Engineer: The target is a DUF4258 domain-containing protein from bacteria, and the binder is a 79-residue minibinder.
Target sequence: MINHILSLIDNNEYYITQHAHIEMYEELYTIEDVILGIKNGEIIEQYPEHKRGPCCLISGKTNKNRPIHIVTTTTQEKLIIITVYEPTKPKWISPTKRG
Starting binder sequence: NDEIRMKNFFVAKSGIQVMLAEHDGKYYLEIVSKKGNVRVYELTEEQKERAMREIERAKEEDAQGKPFDVERFLREVLR

The two are predicted to dock like this:
């Protein structure tokens, strides 16, 4: 799963939804922050019934050590970044643990 | 169609972000300041090709420690 996601990034087959694009700017993440967060992150949840097809939640960090959550498709021929946000309390008591 | 293809991007050490994107068959250049202010330009095919080259040039210059001059970048792409 993660190797497929990484291969799509390497092959320039990645997209971002308008929603995730807006969230990225509202949270002051750069595109590099998102890509780095995927590359150094780990899948912490899976959503097989998502309307865009199977997707997952990746928890990673920016190069300034800021936590980042990325929801992305998992099995499609193109990588679609669906949601980007900073995990914060109370919903997330740590970057990998829900409250 | 709400999916935007990210074709190329560059983030300067100053924090300015540049992205070349494709959406619904049209090309766009986005520039985001460090404070989050967004400027967007719809590009012709010729301007898109210039943007590809100017982003690579900007990456090389940034690696050499040259400050990113966004206004010069825009003049080259949009001429």
């Amino acid at each position: 799963m993660i190797n497929h996601i990484l291969s799509l990034i390497d092959n320039n087959e990645y997209y971002i939804t308008q929603h995730a694009h807006i969230e990225m700017y509202e949270e002051l993440y750069t595109i590099e922050d998102v890509i780095l967060g995927i590359k150094n992150g780990e899948i912490i949840e899976q959503y097989p019934e998502h309307k865009r097809g199977p997707c997952c939640l990746i928890s990673g960090k920016t190069n300034k050590n800021r936590p980042i959550h990325i929801v992305t498709t998992t099995t499609q021929e193109k990588l679609i970044i669906i949601t980007v946000y900073e995990p914060t309390k109370p919903k997330w008591i740590s970057p990998t643990k829900r409250g | 169609n709400d999916e935007i293809r990210m074709k190329n991007f560059f983030v300067a050490k100053s924090g300015i972000q540049v992205m070349l994107a494709e959406h619904d068959g049209k090309y766009y250049l986005e520039i985001v300041s460090k404070k989050g202010n967004v400027r967007v330009y719809e590009l012709t095919e010729e301007q898109k090709e210039r943007a590809m080259r100017e982003i690579e040039r900007a990456k090389e210059e940034d690696a050499q420690g040259k400050p990113f001059d966004v206004e010069r970048f825009l003049r080259e792409v949009l001429r």
Where do they meet?

Analyst: The binder's first strand and the loop before it run along the target segment from Tyr14 to Gln18, pairing through the backbone. Binder Phe9, Val11, Gln17 and Met19 reach the target around Thr30, Ile31, Glu32 and Ile35, while binder Glu30 faces target His21 and Tyr25. Binder Asp2 and Glu3 form salt bridges with target Arg52. Structures and binding changes alike are computed by a prediction model, and none of this is measured in a lab.

Engineer: Take methionine in place of Glu30, on strand 3. How does that variant do?

Analyst: It is predicted to bind more weakly, so the incumbent stays. Glu30 hydrogen-bonds to target His21 and Tyr25; Met30 only grazes His21. The likely reason is polarity, since methionine's side chain cannot replace those hydrogen bonds. Some contacts made by binder Asn1, Arg5 and Met6 go too.

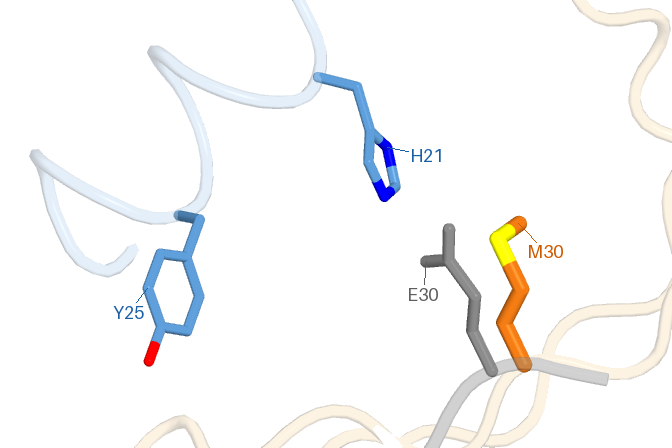
The mutation of Glu30 to methionine, with the old side chain in gray, the new one in orange and target His21 and Tyr25 in blue. In every panel, a dashed line is a polar contact in that particular model; the discussion ignores those that don't recur across predictions.

Engineer: And arginine in place of Glu30?

Analyst: A large predicted loss, and the incumbent stands. The model finds no reliable placement for this variant, so its new contacts can't be read. What is at stake is the same pair of hydrogen bonds to target His21 and Tyr25. Arginine reverses the charge and is bulkier, which plausibly suits this spot poorly.

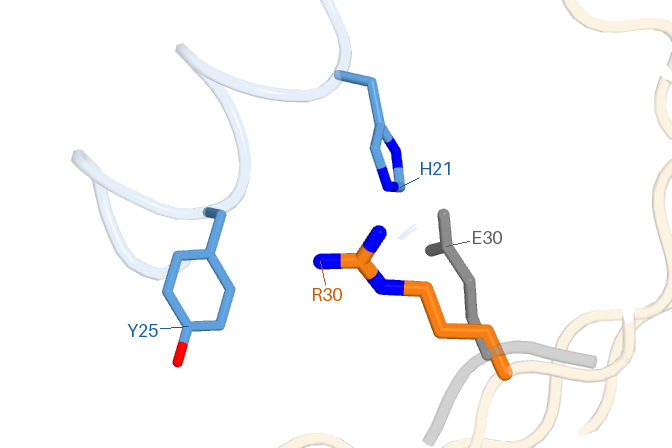
The mutation of Glu30 to arginine, beside target His21 and Tyr25.

Engineer: Next, two mutations together: leucine in place of Phe9, on strand 1, and again arginine in place of Glu30.

Analyst: Predicted binding is far weaker, and the incumbent is kept. Phe9 packs against target Ile31, Glu32 and Ile35, but the variant again has no dependable pose. Arg30 alone already gives a large loss, so this result says little about Leu9.

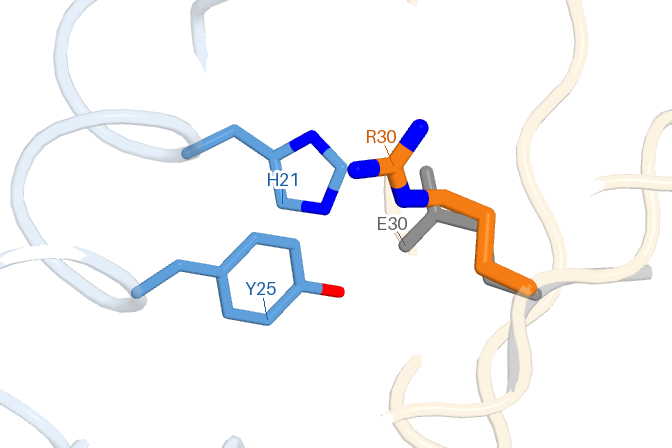
The mutation of Glu30 to arginine, laid onto the earlier design's pose, with target His21 and Tyr25.

Engineer: What about leucine in place of Asp2, in the first loop, with methionine in place of Ile4, on strand 1?

Analyst: This pair is predicted to be strongly deleterious; the incumbent remains. Asp2 pairs with target Gln18 through the backbone and forms a salt bridge with target Arg52, while Ile4 pairs with target Ile16 and packs against Gln18 and His21. Leucine has no charge to offer Arg52, which may contribute, but the two mutations can't be separated.

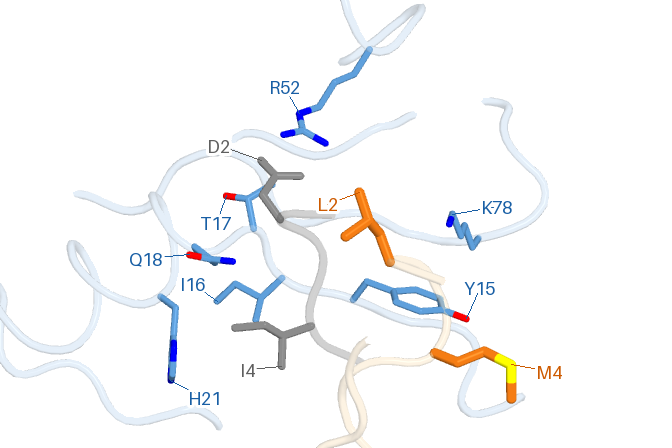
The mutations of Asp2 to leucine and Ile4 to methionine, laid onto the earlier design's pose, with target residues including Ile16, Gln18, His21 and Arg52.

Engineer: Now lysine in place of Ile4, with glutamate in place of Gln17, on strand 2.

Analyst: The modelled interaction gets much weaker, and the incumbent holds. Ile4 is a nonpolar side chain packed against target Gln18 and His21, and a charged lysine is probably a poor substitute. Gln17 packs against target Thr30 and Ile31 and hydrogen-bonds to the backbone of Ile31. The variant's pose is too uncertain to show which mutation matters more.

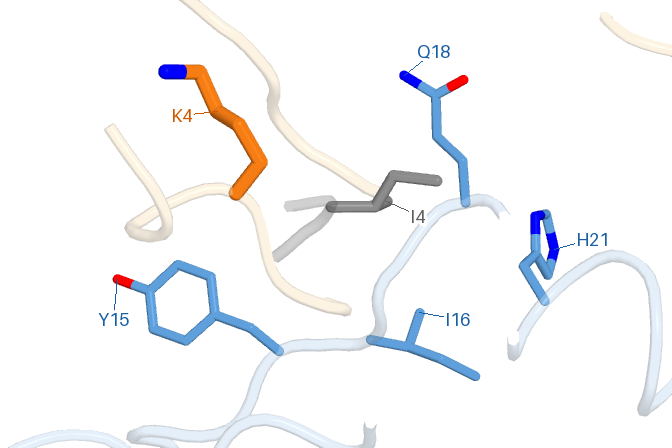
The mutation of Ile4 to lysine, laid onto the earlier design's pose, with target Tyr15, Ile16, Gln18 and His21.

Engineer: Consider valine in place of Met6, on strand 1, together with alanine in place of Val32, on strand 3.

Analyst: That is a predicted gain, and this variant becomes the incumbent. Val6 keeps Met6's backbone pairing with target Tyr14 and its packing on Tyr14 and Ile16, but gives up Ile31. Ala32 loses Val32's contact with target Tyr25. Contacts shrink while the prediction improves, so they don't explain the gain, nor do they divide it between the two mutations.

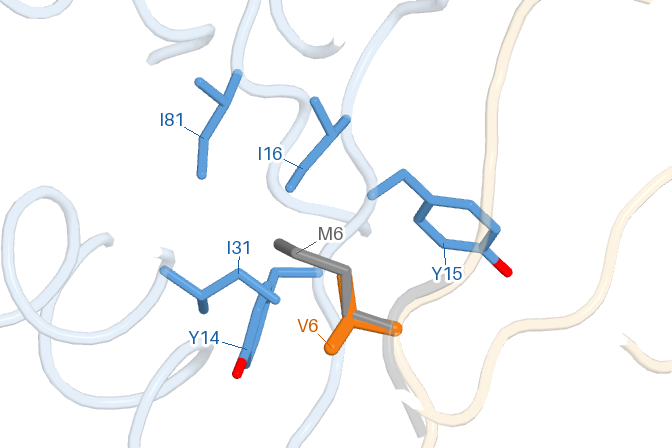
The mutation of Met6 to valine, with target residues including Tyr14, Ile16 and Ile31.

Engineer: On that new incumbent, try leucine in place of Asp2 and glutamine in place of Arg5, the latter on strand 1.

Analyst: The pair is predicted to be deleterious, so neither mutation is carried forward. Leu2 keeps the backbone pairing and packing with target Gln18 but loses the salt bridge to Arg52, as expected without a charge. Gln5 still packs against target Tyr15, yet loses Arg5's hydrogen bond to the backbone of Asn12. Either loss could contribute.

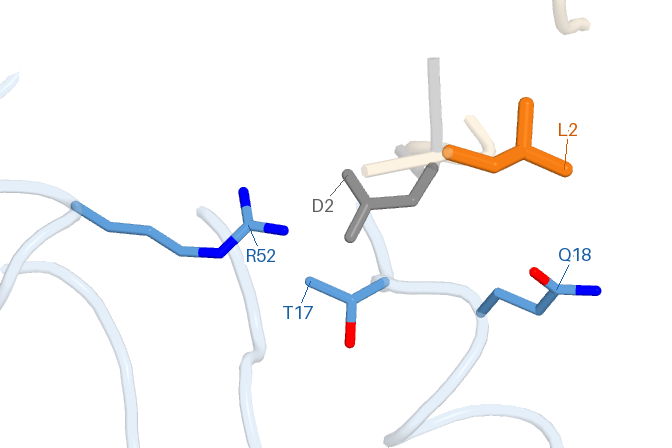
The mutation of Asp2 to leucine, with target Thr17, Gln18 and Arg52.

Engineer: How about phenylalanine in place of Ile4 with methionine in place of Glu30?

Analyst: Predicted binding is weaker, and the incumbent is unchanged. Phe4 holds the backbone pairing with target Ile16 but loses Ile4's packing on Gln18 and His21, perhaps because the ring is too bulky there. Met30 packs against target His21 but makes none of Glu30's hydrogen bonds. Methionine at 30 is also predicted to be worse by itself, so Phe4's share is unclear.

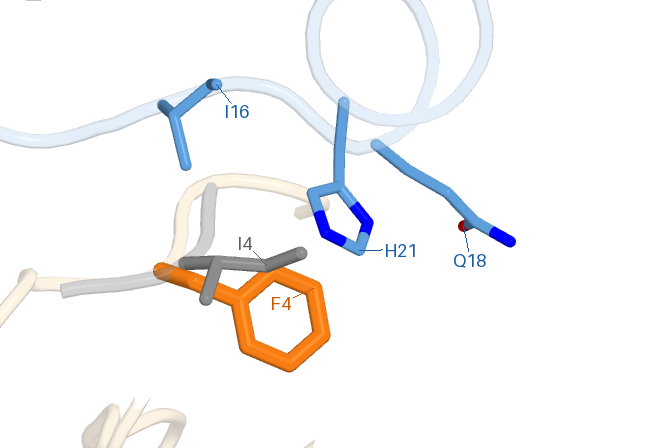
The mutation of Ile4 to phenylalanine, with target Ile16, Gln18 and His21.

Engineer: Then methionine in place of Ile4 and phenylalanine in place of Val6.

Analyst: The variant is predicted to bind far more weakly, leaving the incumbent in place. Both old residues pair with the target's strand, Ile4 with Ile16 and Val6 with Tyr14, and both pack against it. With no trustworthy pose, the new contacts are unknown. Added size at position 6 may be one problem, but the blame can't be assigned.

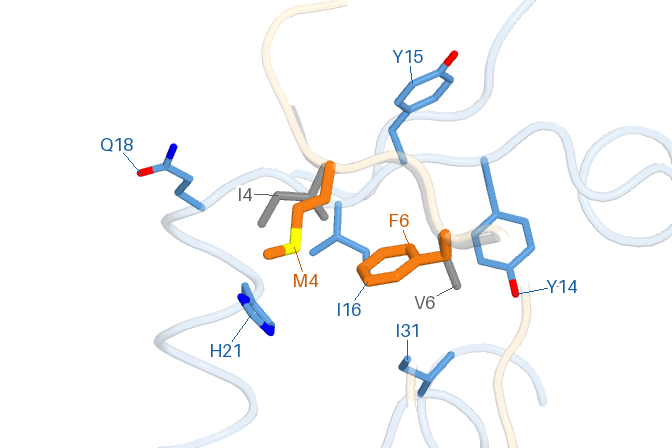
The mutations of Ile4 to methionine and Val6 to phenylalanine, laid onto the earlier design's pose, with target residues including Tyr14, Ile16, Gln18 and His21.

Engineer: Histidine in place of Asp2, as a single mutation?

Analyst: A predicted loss; the incumbent keeps Asp2. His2 has only glancing contact with target Ile16, Thr17 and Gln18, and both the backbone pairing with Gln18 and the salt bridge with Arg52 disappear. Histidine lacks aspartate's negative charge, a likely part of the reason.

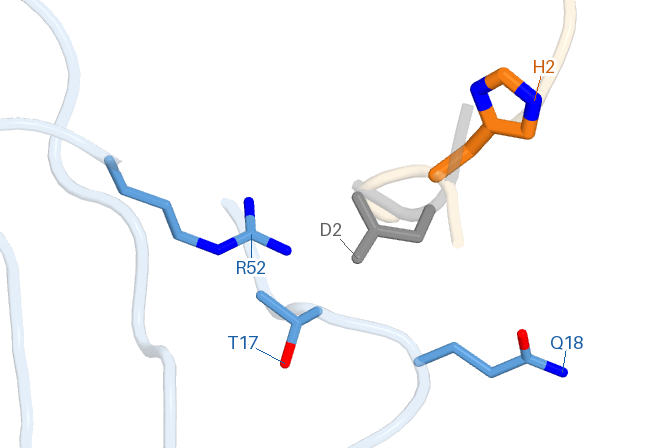
The mutation of Asp2 to histidine, with target Thr17, Gln18 and Arg52.

Engineer: Next is tyrosine in place of Glu3, on strand 1.

Analyst: The modelled interaction gets weaker, and the incumbent stays. Glu3 packs against target Tyr15 and Ile80 and forms salt bridges with Arg52 and Lys78. Tyr3 packs on Tyr15, Thr17 and Ile80 and hydrogen-bonds to Arg52. It touches plenty, so lost charge pairing is only a possible cause.

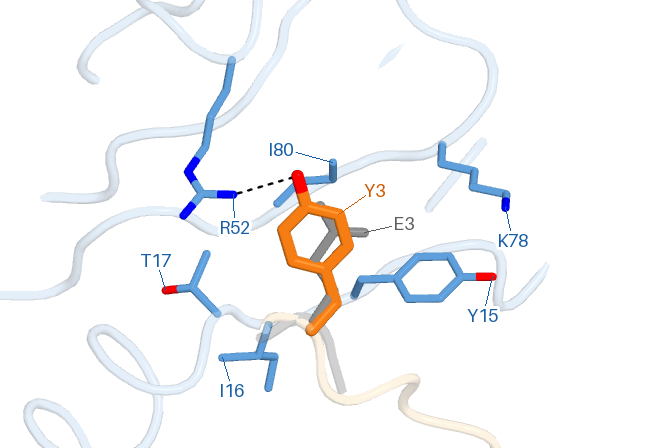
The mutation of Glu3 to tyrosine, with target residues including Tyr15, Arg52, Lys78 and Ile80.

Engineer: Leucine in place of Phe9, this time with glutamate in place of Gln17?

Analyst: Together they are predicted to be deleterious, and the incumbent is retained. Leu9 still packs on target Ile31 but loses Glu32, in keeping with its smaller side chain. Glu17 keeps Gln17's contacts and adds a hydrogen bond to the backbone of Glu32. The contacts hint at Leu9 as the weaker half, without proving it.

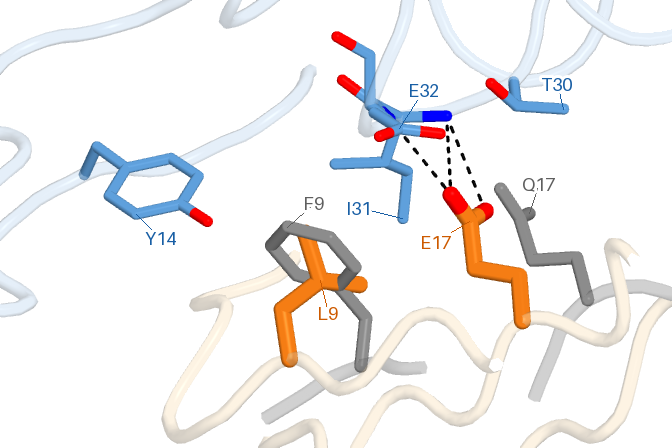
The mutations of Gln17 to glutamate and Phe9 to leucine, with target Tyr14, Thr30, Ile31 and Glu32.

Engineer: Now leucine in place of Glu3, with alanine in place of Gln17.

Analyst: Predicted binding is stronger, and this variant is the new incumbent. Leu3 gives up the salt bridges to target Arg52 and Lys78 but packs on Tyr15, Thr17 and Ile80, a partly nonpolar patch that plausibly welcomes it. Ala17 keeps only the contact with target Thr30. Nearby, Asp2 gains a side-chain hydrogen bond to the backbone of Gln18. The gain belongs to the pair.

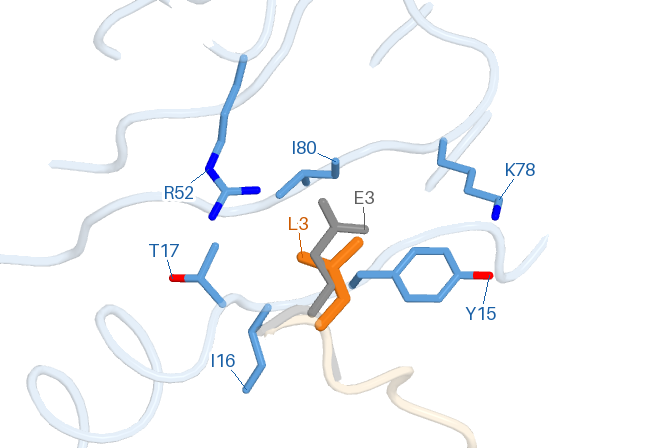
The mutation of Glu3 to leucine, with target residues including Tyr15, Thr17, Arg52 and Ile80.

Engineer: From there, phenylalanine in place of Leu3 and glutamate in place of Ile4.

Analyst: A large predicted loss, so the incumbent is untouched. Leu3 packs on target Tyr15, Thr17 and Ile80; Ile4 packs on Ile16, Gln18 and His21. The variant has no settled pose. A charged glutamate probably fits badly where isoleucine packs, though Phe3 may also contribute.

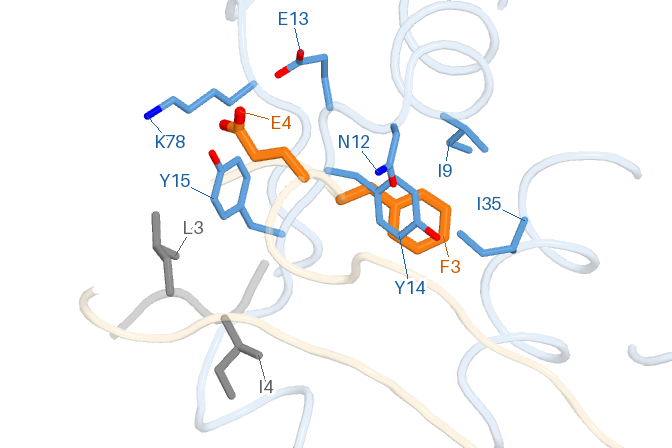
The mutations of Leu3 to phenylalanine and Ile4 to glutamate, laid onto the earlier design's pose, with target residues including Tyr14, Tyr15 and Lys78.

Engineer: Isoleucine in place of Ala21, on strand 2?

Analyst: This one is predicted to be beneficial and is carried forward. Neither Ala21 nor Ile21 has a lasting contact with the target. Elsewhere, binder Met19 now packs on target Met24, and Glu30 on Tyr25. The effect is perhaps indirect, through the binder's own packing, but the contacts don't establish that.

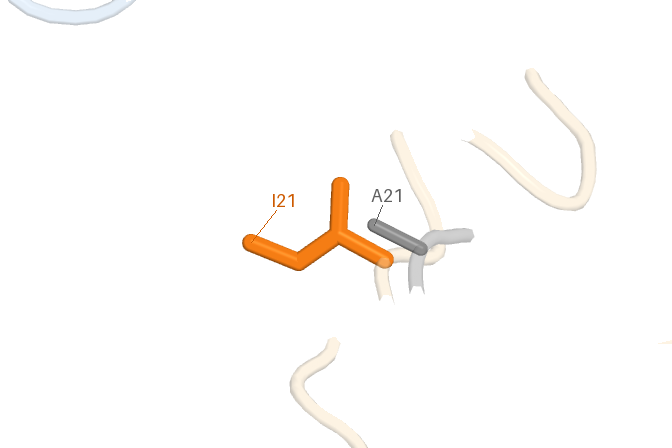
The mutation of Ala21 to isoleucine, with no target residue close enough to be drawn.

Engineer: And threonine in place of Leu3 with phenylalanine in place of Ile4?

Analyst: The variant is predicted to bind more weakly than the incumbent, which stays. Thr3 loses Leu3's contact with target Ile80, consistent with a smaller, more polar side chain. Phe4 keeps its backbone pairing with Ile16 but loses His21. Asn1 and Asp2 also lose hydrogen bonds to Gln18. The two mutations remain entangled.

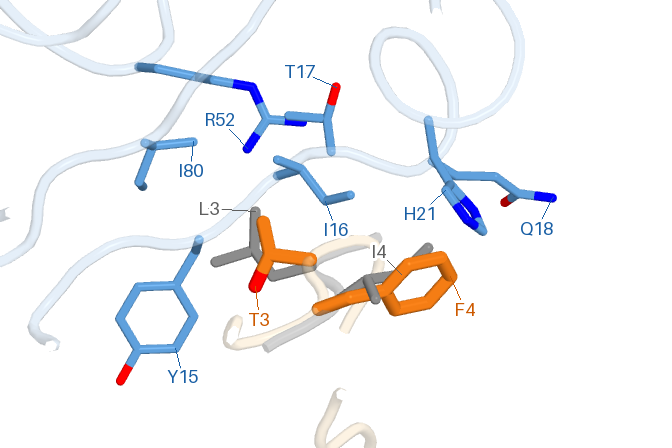
The mutations of Ile4 to phenylalanine and Leu3 to threonine, with target residues including Ile16, Gln18, His21 and Ile80.

Engineer: Which design comes out best overall?

Analyst: The incumbent carrying Leu3, Val6, Ala17, Ile21 and Ala32. It is predicted to bind far more tightly than the starting design.
Best binder sequence: NDLIRVKNFFVAKSGIAVMLIEHDGKYYLEIASKKGNVRVYELTEEQKERAMREIERAKEEDAQGKPFDVERFLREVLR

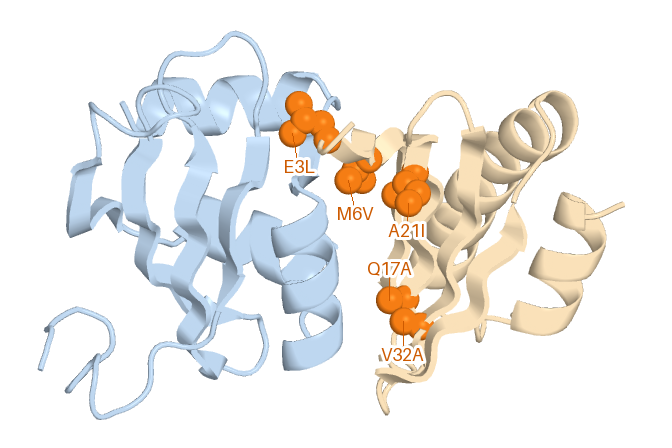
The whole complex, with the target in pale blue, the binder in pale orange and the side chains that differ from the start as orange spheres.

Engineer: So what does this target want from a binder?

Analyst: The predictions favor a first strand that pairs with the target's Tyr14 to Gln18 segment. At position 2 they favor aspartate, whose negative charge meets target Arg52; histidine alone is worse, and leucine loses in both pairings. Position 3 seems to suit leucine against Tyr15, Thr17 and Ile80, though that gain is shared with Ala17. Position 4 is best left as isoleucine: lysine, glutamate, methionine and phenylalanine all appear in losing variants, though never alone. Valine serves at position 6, in a gain shared with Ala32.

Farther along, keep phenylalanine at position 9, facing Ile31, Glu32 and Ile35; leucine there appears only in losing pairs. Keep glutamate at position 30 for His21 and Tyr25, since methionine and especially arginine are predicted to be worse even alone. Avoid charge at position 4 and the loss of it at positions 2 and 30. Finally, counting contacts is not enough: some predicted gains come with fewer of them, and Ile21 helps without touching the target. Whether any of these designs really binds is still unknown.